Side-chain swaps in a minibinder against RimM

The starting design is a 75-residue minibinder that rests three helices against ribosome maturation factor RimM from Ignavibacteriota.

Target sequence: MSLRYIGTILRTHGTDGSVFVSEAPPTLSLPPGATIHIGFSGQFAKPYKLASLRPAQRGVLMSFAGITTPESAAALREEGVFVEDALLRSGNSDEFTIGEILDCVVIEQSTGKHIGTITDVWIMPTNDVWVLTTPQGDIPLPVIDDVIKLVDIPHKSIEIELIAGLLELAQGGKDVPDEN

Starting binder sequence: SERLERAVFRARSAMRSQGYSPRTIQSRIELALVLAEWAVERGIDPEDVPLPPDFSSAEREFFRAAVDEYLAALQ

Co-folded model of the target and the binder:
């Protein structure tokens, strides 16, 4: 089980025990009653059952079973929020699980050539990034229509168009995480 | 433990007052935990661990509290 940080509880919201989770993707979608891990790290986090999830500016609003007042919610302030990778989705409309995207082979659309394999997914507020690993290095693919042309989950393949600048990133920048 | 909880609270406070974003605070907490666990696994004196030079005293105390937590877990 791999836990992934998705944001930090900055403040309580309203009077029903809701909290604002900063920097979480506003499009975040989780099953009803999903287990949310809250703490200063995934290793030391405690589990909570998700009661509600709504989008907000630059994050989401969450509430949890048994935490129904601002006083009880205040204890969660400044804690990190972690979820299992299996519950997370990626893509322009959150149509894929992380597991469906990982290990997909990547083919350059115009040539049909195999470029490499997706080895990581970065869930980000604006655009997700699918990390393409090649023998020459890693290429952080922005998940936008200009780059990602076809996703074929049954065949575990993704067709891309290498736009200007992407190859230069692979050759010059192996570590291209978001600068936060 | 109570020491670890207080130490992380103080470390977060210090980082927040320095203007660090929530994501940066999370990354620095994770780094301290990785280094603490590594030191315990290798039997390295915490005072000899090369912590980043820009760690505040609060971040260093969190690291030391984490070392104690990992040592206790070995029993």
């Amino acid at each position: 089980m791999s836990l992934r940080y998705i944001g930090t509880i900055l403040r309580t919201h309203g009077t029903d025990g809701s909290v604002f989770v900063s920097e979480a993707p506003p499009t975040l979608s989780l099953p009803p009653g999903a287990t949310i891990h809250i703490g200063f790290s995934g290793q030391f986090a405690k589990p909570y059952k998700l009661a509600s999830l709504r989008p907000a500016q630059r994050g989401v609003l969450m509430s949890f079973a048994g935490i129904t007042t601002p006083e009880s919610a205040a204890a969660l302030r400044e804690e990190g929020v972690f979820v299992e990778d299996a519950l997370l989705r990626s893509g322009n409309s959150d149509e894929f699980t992380i597991g469906e995207i990982l290990d997909c082979v990547v083919i350059e659309q115009s040539t049909g050539k195999h470029i490499g394999t997706i080895t990581d997914v970065w869930i980000m507020p604006t655009n997700d990034v699918w990390v393409l690993t090649t023998p020459q290095g890693d290429i952080p693919l922005p998940v936008i229509d200009d780059v990602i042309k076809l996703v074929d989950i049954p065949h575990k393949s993704i067709e891309i168009e290498l736009i200007a600048g992407l190859l230069e990133l692979a050759q010059g920048g192996k570590d291209v995480p978001d600068e936060n | 433990s109570e020491r670890l909880e207080r130490a992380v609270f103080r470390a977060r406070s210090a980082m927040r007052s320095q203007g660090y974003s929530p994501r940066t605070i999370q990354s620095r907490i994770e780094l301290a935990l990785v280094l603490a666990e590594w030191a315990v696994e290798r039997g390295i004196d915490p005072e000899d661990v090369p912590l980043p030079p820009d760690f505040s005293s609060a971040e260093r105390e969190f690291f030391r509290a984490a070392v104690d937590e990992y040592l206790a877990a070995l029993q």

Binder residues Leu4, Val8, Ile29, Leu33 and Phe62 gather around the target's Phe40, while Arg12 and Arg16 of helix 1 pair with the target's Glu79 and Glu78. Helix 2 also reaches target Tyr5, Thr8 and Phe82, and helix 3 meets target Gln43 and Phe44.

All structures and changes in binding described here come from computation, not experiment. Each variant makes its swaps in the best binder so far, called the template.

1. What does R12I+E69I do? Arg12 forms a salt bridge with target Glu79, hydrogen-bonds to the backbone of target Glu78 and leans on target Phe40. Glu69, in helix 3, touches target Phe44. Result: The variant underperforms badly in silico and is set aside. It has no reliable placement on the target. Isoleucine can supply neither arginine's charge nor its side-chain hydrogen bonds, a likely cost, though E69I may contribute.

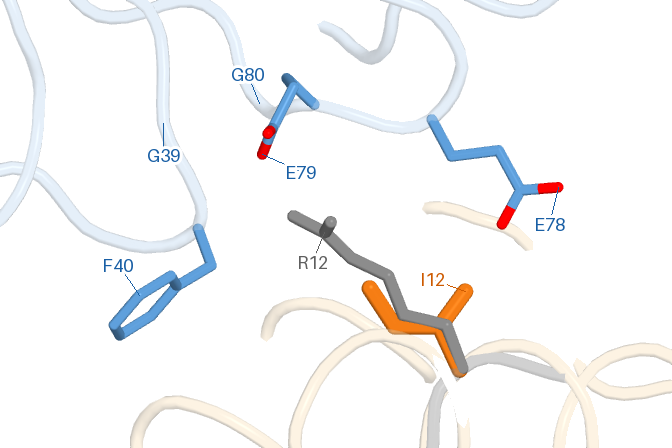
R12I near target Phe40, Glu78 and Glu79, with the old side chain gray, the new one orange and target residues blue. Only one of the repeated predictions is pictured each time, with dashes for its possible hydrogen bonds; the discussion ignores those that don't recur across predictions.

2. How does L4W+R12I fare? Leu4, early in helix 1, lies against target Phe40 and Phe44, and Arg12 engages target Phe40, Glu78 and Glu79. Result: The predicted effect is strongly negative, and no dependable complex emerges. Tryptophan might crowd the two aromatic rings, but the recurrence of R12I casts suspicion on the lost arginine.

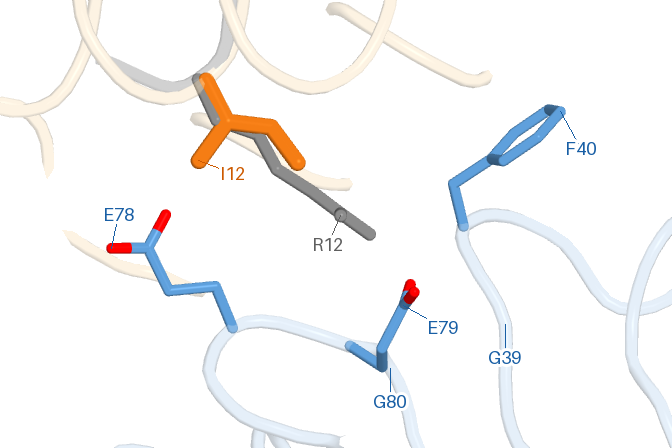
R12I beside target Phe40, Glu78 and Glu79.

3. What follows from R12Y+R16W, which puts aromatic rings in place of the arginines paired with target Glu79 and Glu78? Result: These swaps are predicted to weaken binding greatly. The bound arrangement is uncertain, but neither ring is charged, so both target glutamates presumably lose their salt bridges.

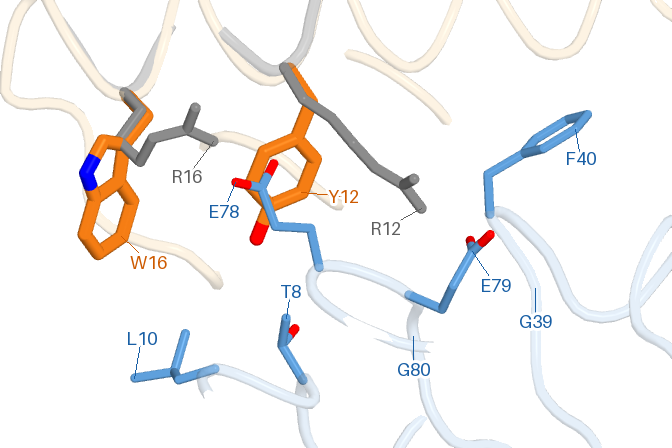
R12Y+R16W with target Thr8, Leu10, Phe40, Glu78 and Glu79.

4. How does V8L+R16H compare with the template? In helix 1, Val8 touches target Phe40 and Arg16 pairs with target Glu78. Result: The variant is expected to be a weaker binder, and its contacts cannot be assigned reliably. Histidine, shorter and mostly neutral, is probably a poorer partner for glutamate, although the larger leucine may also matter.

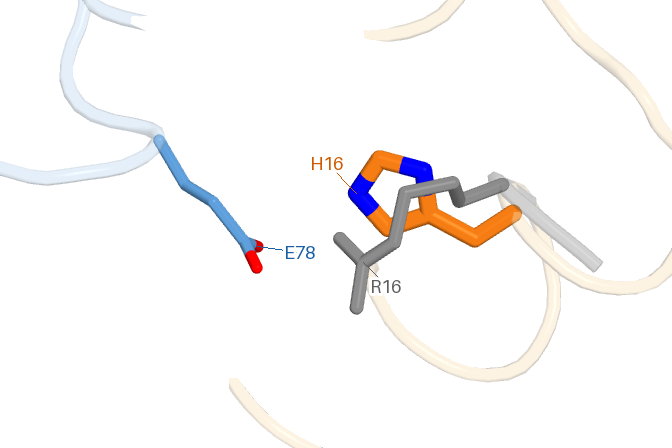
R16H next to target Glu78.

5. What happens with V8L+R12S? Both original residues contact target Phe40, and Arg12 also bonds to target Glu78 and Glu79. Result: Binding is predicted to diminish sharply, with no clear docking position. Branched, aromatic and small polar replacements for Arg12 have now fared alike, suggesting that its reach and charge matter, though none is tested alone.

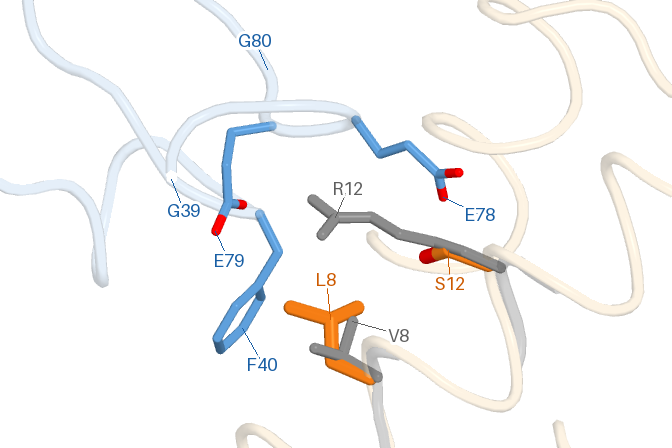
V8L+R12S around target Phe40, Glu78 and Glu79.

6. What is the effect of F9H+E37Q? Phe9 in helix 1 has no consistent target contact, and Glu37 in helix 2 only grazes target Gln43. Result: The variant outperforms the starting design in silico and becomes the template. His9 brushes target Glu78, and Gln37 stays at the fringe of target Gln43. Such faint contacts do not explain the gain, though shedding a negative charge may suit an acidic target.

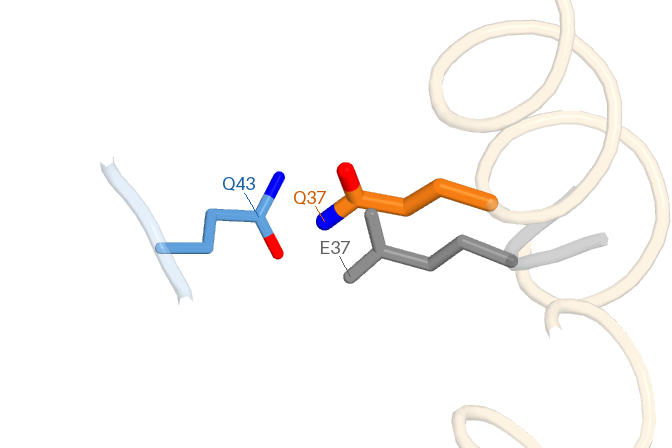
E37Q beside target Gln43.

7. How does P22E+Y70F fare? Pro22, at the start of helix 2, rests on target Thr8 and Leu10. Tyr70 in helix 3 touches and hydrogen-bonds to target Gln43. Result: The predicted effect is negative, so the template stands. Glu22 keeps proline's neighbours, while Phe70 meets target Gln43 and Phe44 without the hydrogen bond. Losing the tyrosine hydroxyl may outweigh added packing elsewhere, of Arg16 on target Glu78 and Gln26 on target Phe82.

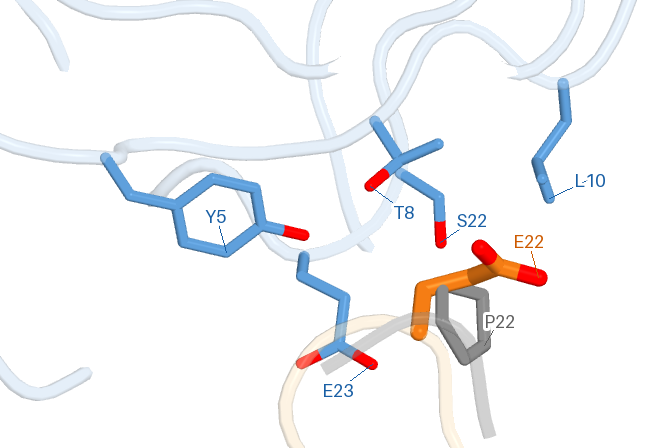
P22E among target Tyr5, Thr8, Leu10 and Glu23.

8. What does V8A+P22E do, given that Val8 contacts target Phe40 and Pro22 contacts target Thr8 and Leu10? Result: The variant is expected to be a much weaker binder and cannot be placed with confidence. Trimming valine while giving up proline's rigid ring may leave this template with too little nonpolar contact.

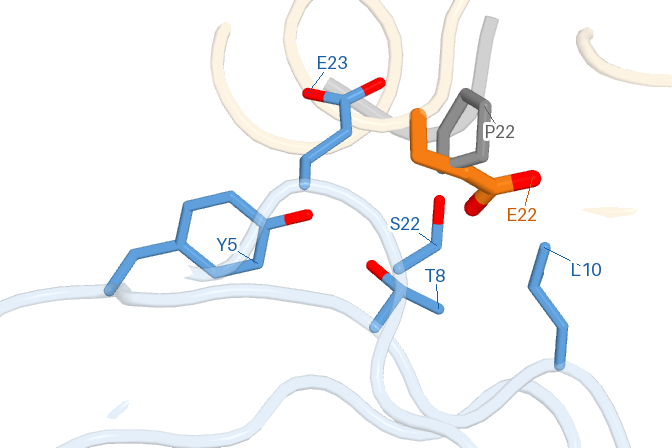
P22E with target Tyr5, Thr8, Leu10 and Glu23.

9. What comes of E5R+R23F? Glu5 in helix 1 skims target Phe40. Arg23 in helix 2 lies against target Tyr5 and forms a salt bridge with target Glu23. Result: The pair is predicted to boost binding greatly, and both swaps enter the template. Arg5 settles against target Phe40. Phe23 contacts target Tyr5, Thr126 and Asn127, and its backbone hydrogen-bonds to target Glu23. Binder Pro22 trades its contact with target Thr8 for a backbone hydrogen bond to target Tyr5, and binder Gln26 and Glu30 gain packing, while Arg12 and Glu69 lose some. The new ring may seat helix 2 more fully, and the charge reversal at position 5 may suit the nearby acidic patch. Their contributions cannot be separated.

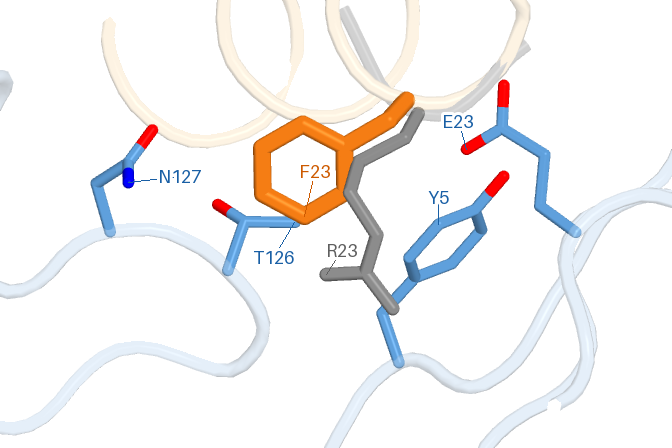
R23F among target Tyr5, Glu23, Thr126 and Asn127.

10. How does P22T+E30N compare? Pro22 now hydrogen-bonds through its backbone to target Tyr5 and touches target Glu23. Glu30, midway along helix 2, contacts target Ser41 and Pro125 and bonds to the backbone of target Gly42. Result: The variant underperforms by a wide margin in silico, leaving no trustworthy complex. Asparagine may be too short to make glutamate's hydrogen bond, and threonine may alter the start of the helix.

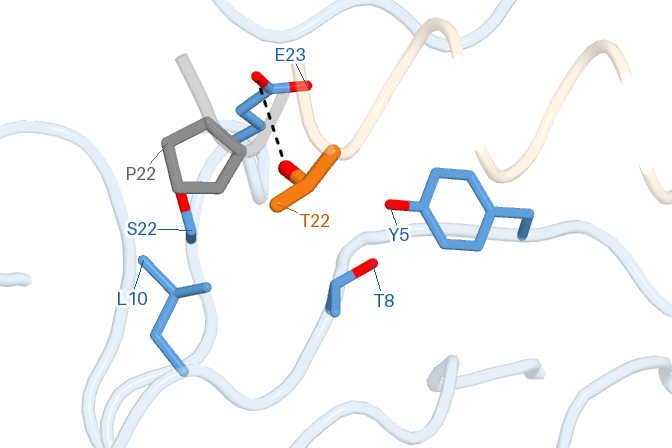
P22T near target Tyr5, Thr8 and Glu23.

11. What is the effect of S21F+L33Y? Ser21, in the loop before helix 2, hardly reaches target Glu23, and Leu33 within that helix sits against target Phe44. Result: Binding is predicted to weaken severely. Without a reliable structure the cause is open, but tyrosine could be too bulky for leucine's space, and phenylalanine cannot cap a helix as serine often does.

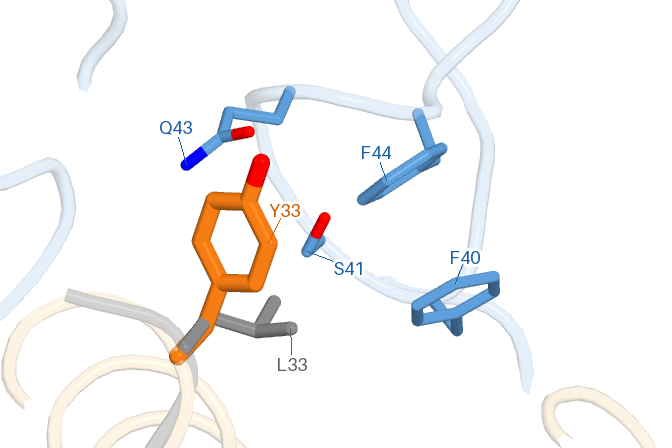
L33Y beside target Phe40, Gln43 and Phe44.

12. What happens with F23L+L33D? Phe23 lies against target Tyr5, Thr126 and Asn127, and Leu33 against target Phe44. Result: The predicted effect is heavily negative, and the binder finds no convincing position. Aspartate would bring a charge against a nonpolar ring, which is probably costly, while leucine may cover less surface than Phe23.

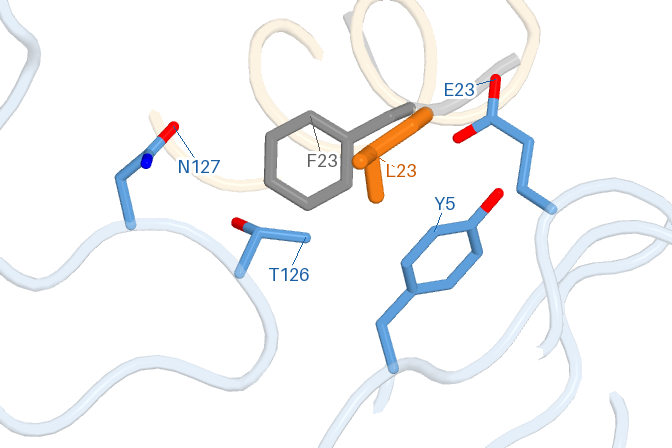
F23L with target Tyr5, Glu23, Thr126 and Asn127.

13. How does E30Q+L33P fare? Glu30 engages target Ser41, Gly42 and Pro125, and Leu33, a turn further on, touches target Phe44. Result: A far weaker binder is expected, with no settled placement. Proline lacks the backbone NH needed within a helix, so distortion of helix 2 seems a likelier cause than the milder E30Q.

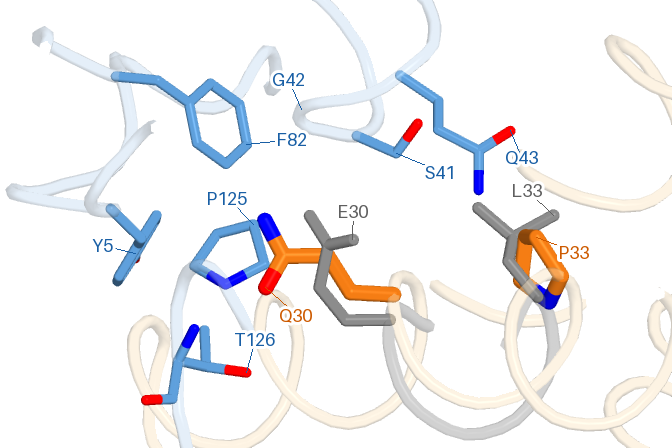
E30Q+L33P near target Ser41, Gly42, Gln43 and Pro125.

14. What follows from F23R+P50K? Phe23 contacts target Tyr5, Thr126 and Asn127, while Pro50, in the loop after helix 2, nestles against target Pro140, Leu166 and Leu169. Result: The swaps are predicted to diminish binding. Arg23 keeps target Tyr5 and the backbone bond to target Glu23 but loses the ring's other partners, and Lys50 shifts to target Gly165 and Glu168. Binder Pro22 and Ser27 lose hydrogen bonds, and Leu35 leaves target Pro140. Both sites plausibly prefer nonpolar rings to flexible, charged chains.

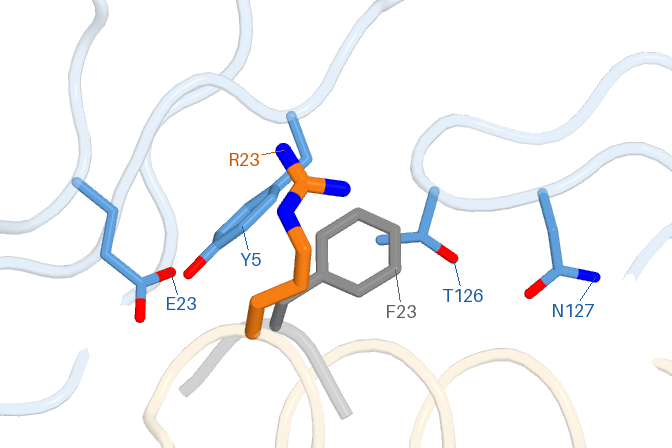
F23R beside target Tyr5, Glu23, Thr126 and Asn127.

15. What does Q26M+W38L do in helix 2? Gln26 fits among target Tyr5, Phe82 and Thr126 and hydrogen-bonds to the backbone of target Phe40. Trp38 covers target Trp122, Asp138 and Pro140. Result: In silico the variant greatly underperforms the template, and its interface is unresolved. Methionine cannot donate glutamine's hydrogen bond and leucine offers less surface than tryptophan, so either could be responsible.

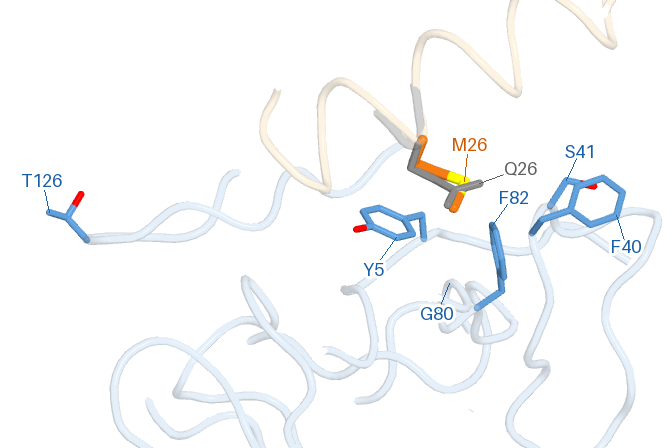
Q26M among target Tyr5, Phe40, Phe82 and Thr126.

16. How does R42M+Y70L compare? Arg42, late in helix 2, forms a salt bridge with target Asp138, and Tyr70 hydrogen-bonds to target Gln43. Result: The pair is predicted to weaken binding substantially. Met42 has no lasting target contact, and Leu70 only grazes target Gln43. Binder Phe23 also loses target Thr126 and Asn127, and Pro22 its bond to target Tyr5, despite new packing by binder Arg12, Pro22 and Glu30. Removing the polar links may let the binder shift.

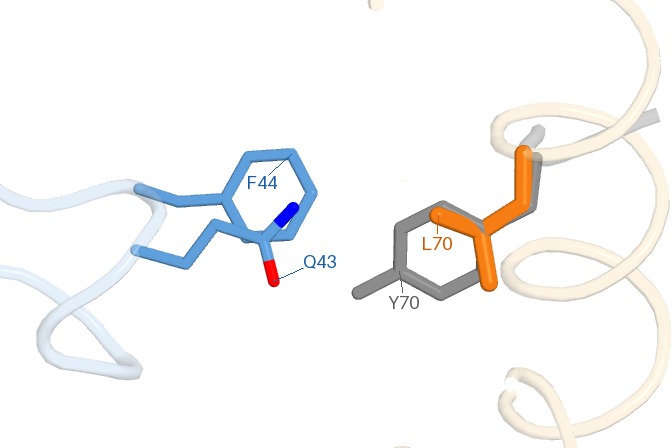
Y70L next to target Gln43 and Phe44.

17. What comes of V8M+R16N, where Val8 touches target Phe40 and Arg16 pairs with target Glu78? Result: The predicted effect is large and negative. Met8 still meets target Phe40, and binder Leu31 gains target Pro142, but Asn16 holds no steady contact and Arg12 loses its salt bridge to target Glu79. Lost charge pairing is the likeliest explanation, consistent with the other variants that replace Arg16.

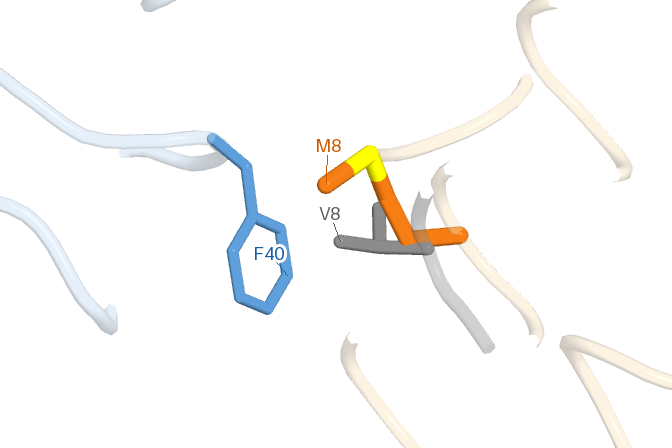
V8M beside target Phe40.

18. What does V8A+P22E do on the present template? Val8 contacts target Phe40, while Pro22 touches target Glu23 and bonds through its backbone to target Tyr5. Result: The pair is predicted to strengthen binding and is carried forward. Ala8 still reaches target Phe40. Glu22 makes backbone hydrogen bonds to target Tyr5 and Glu23 and rests against target Thr8 and Glu23. Binder His9 now packs against target Glu78 and bonds to target Glu79, while Arg12 exchanges its salt bridge for a bond to the backbone of target Phe40. Alanine may let helix 1 sit closer, and glutamate offers a backbone NH that proline lacks. These same swaps fare poorly in variant 8, so their predicted benefit depends on E5R, R23F or both.

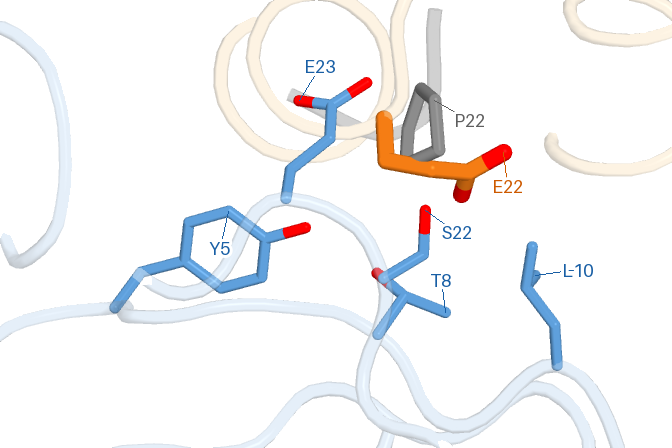
P22E beside target Tyr5, Thr8, Leu10 and Glu23.

The best design overall is variant 18, which carries E5R+V8A+F9H+P22E+R23F+E37Q. It is expected to be a far stronger binder than the starting design, and its interface is modelled with confidence.

Final binder sequence: SERLRRAAHRARSAMRSQGYSEFTIQSRIELALVLAQWAVERGIDPEDVPLPPDFSSAEREFFRAAVDEYLAALQ

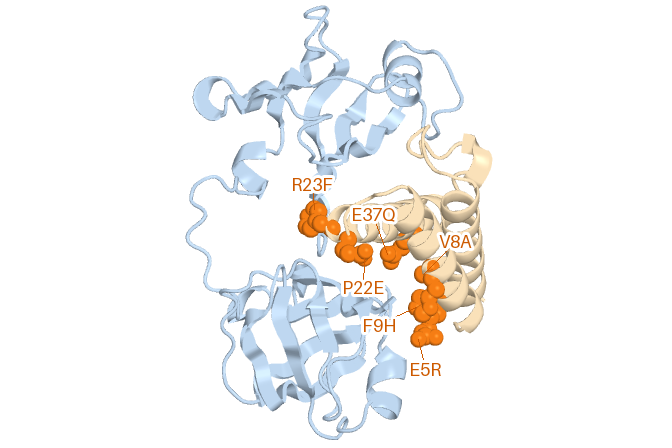
The final complex, with the target pale blue, the binder pale orange and side chains that differ from the start as orange spheres.

The predictions favor a nonpolar cradle for target Phe40 and Phe44, built from binder Leu4, Ala8, Leu33 and Phe62. Beside it, target Glu78 and Glu79 suit positive charges and hydrogen-bond donors: binder Arg5 and Arg16 make the salt bridges, His9 adds a hydrogen bond, and Arg12 reaches the target backbone. Binder Gln37 and Tyr70 supply hydrogen bonds to target Gln43.

Along binder helix 2, the favored pattern is an aromatic ring at position 23, hydrogen-bonding side chains at 26, 27 and 30, a broad ring at 38 against target Trp122 and Pro140, and arginine at 42 opposite target Asp138. Binder Pro50 covers target Leu166 and Leu169.

Because the swaps come in pairs, these preferences remain inferences. With that caution, the predictions argue against replacing binder Arg12 or Arg16, removing the Tyr70 hydroxyl, or putting a bulky, charged or helix-breaking residue at 33. They favor alanine at 8 with glutamate at 22 only in the template that already carries Arg5 and Phe23.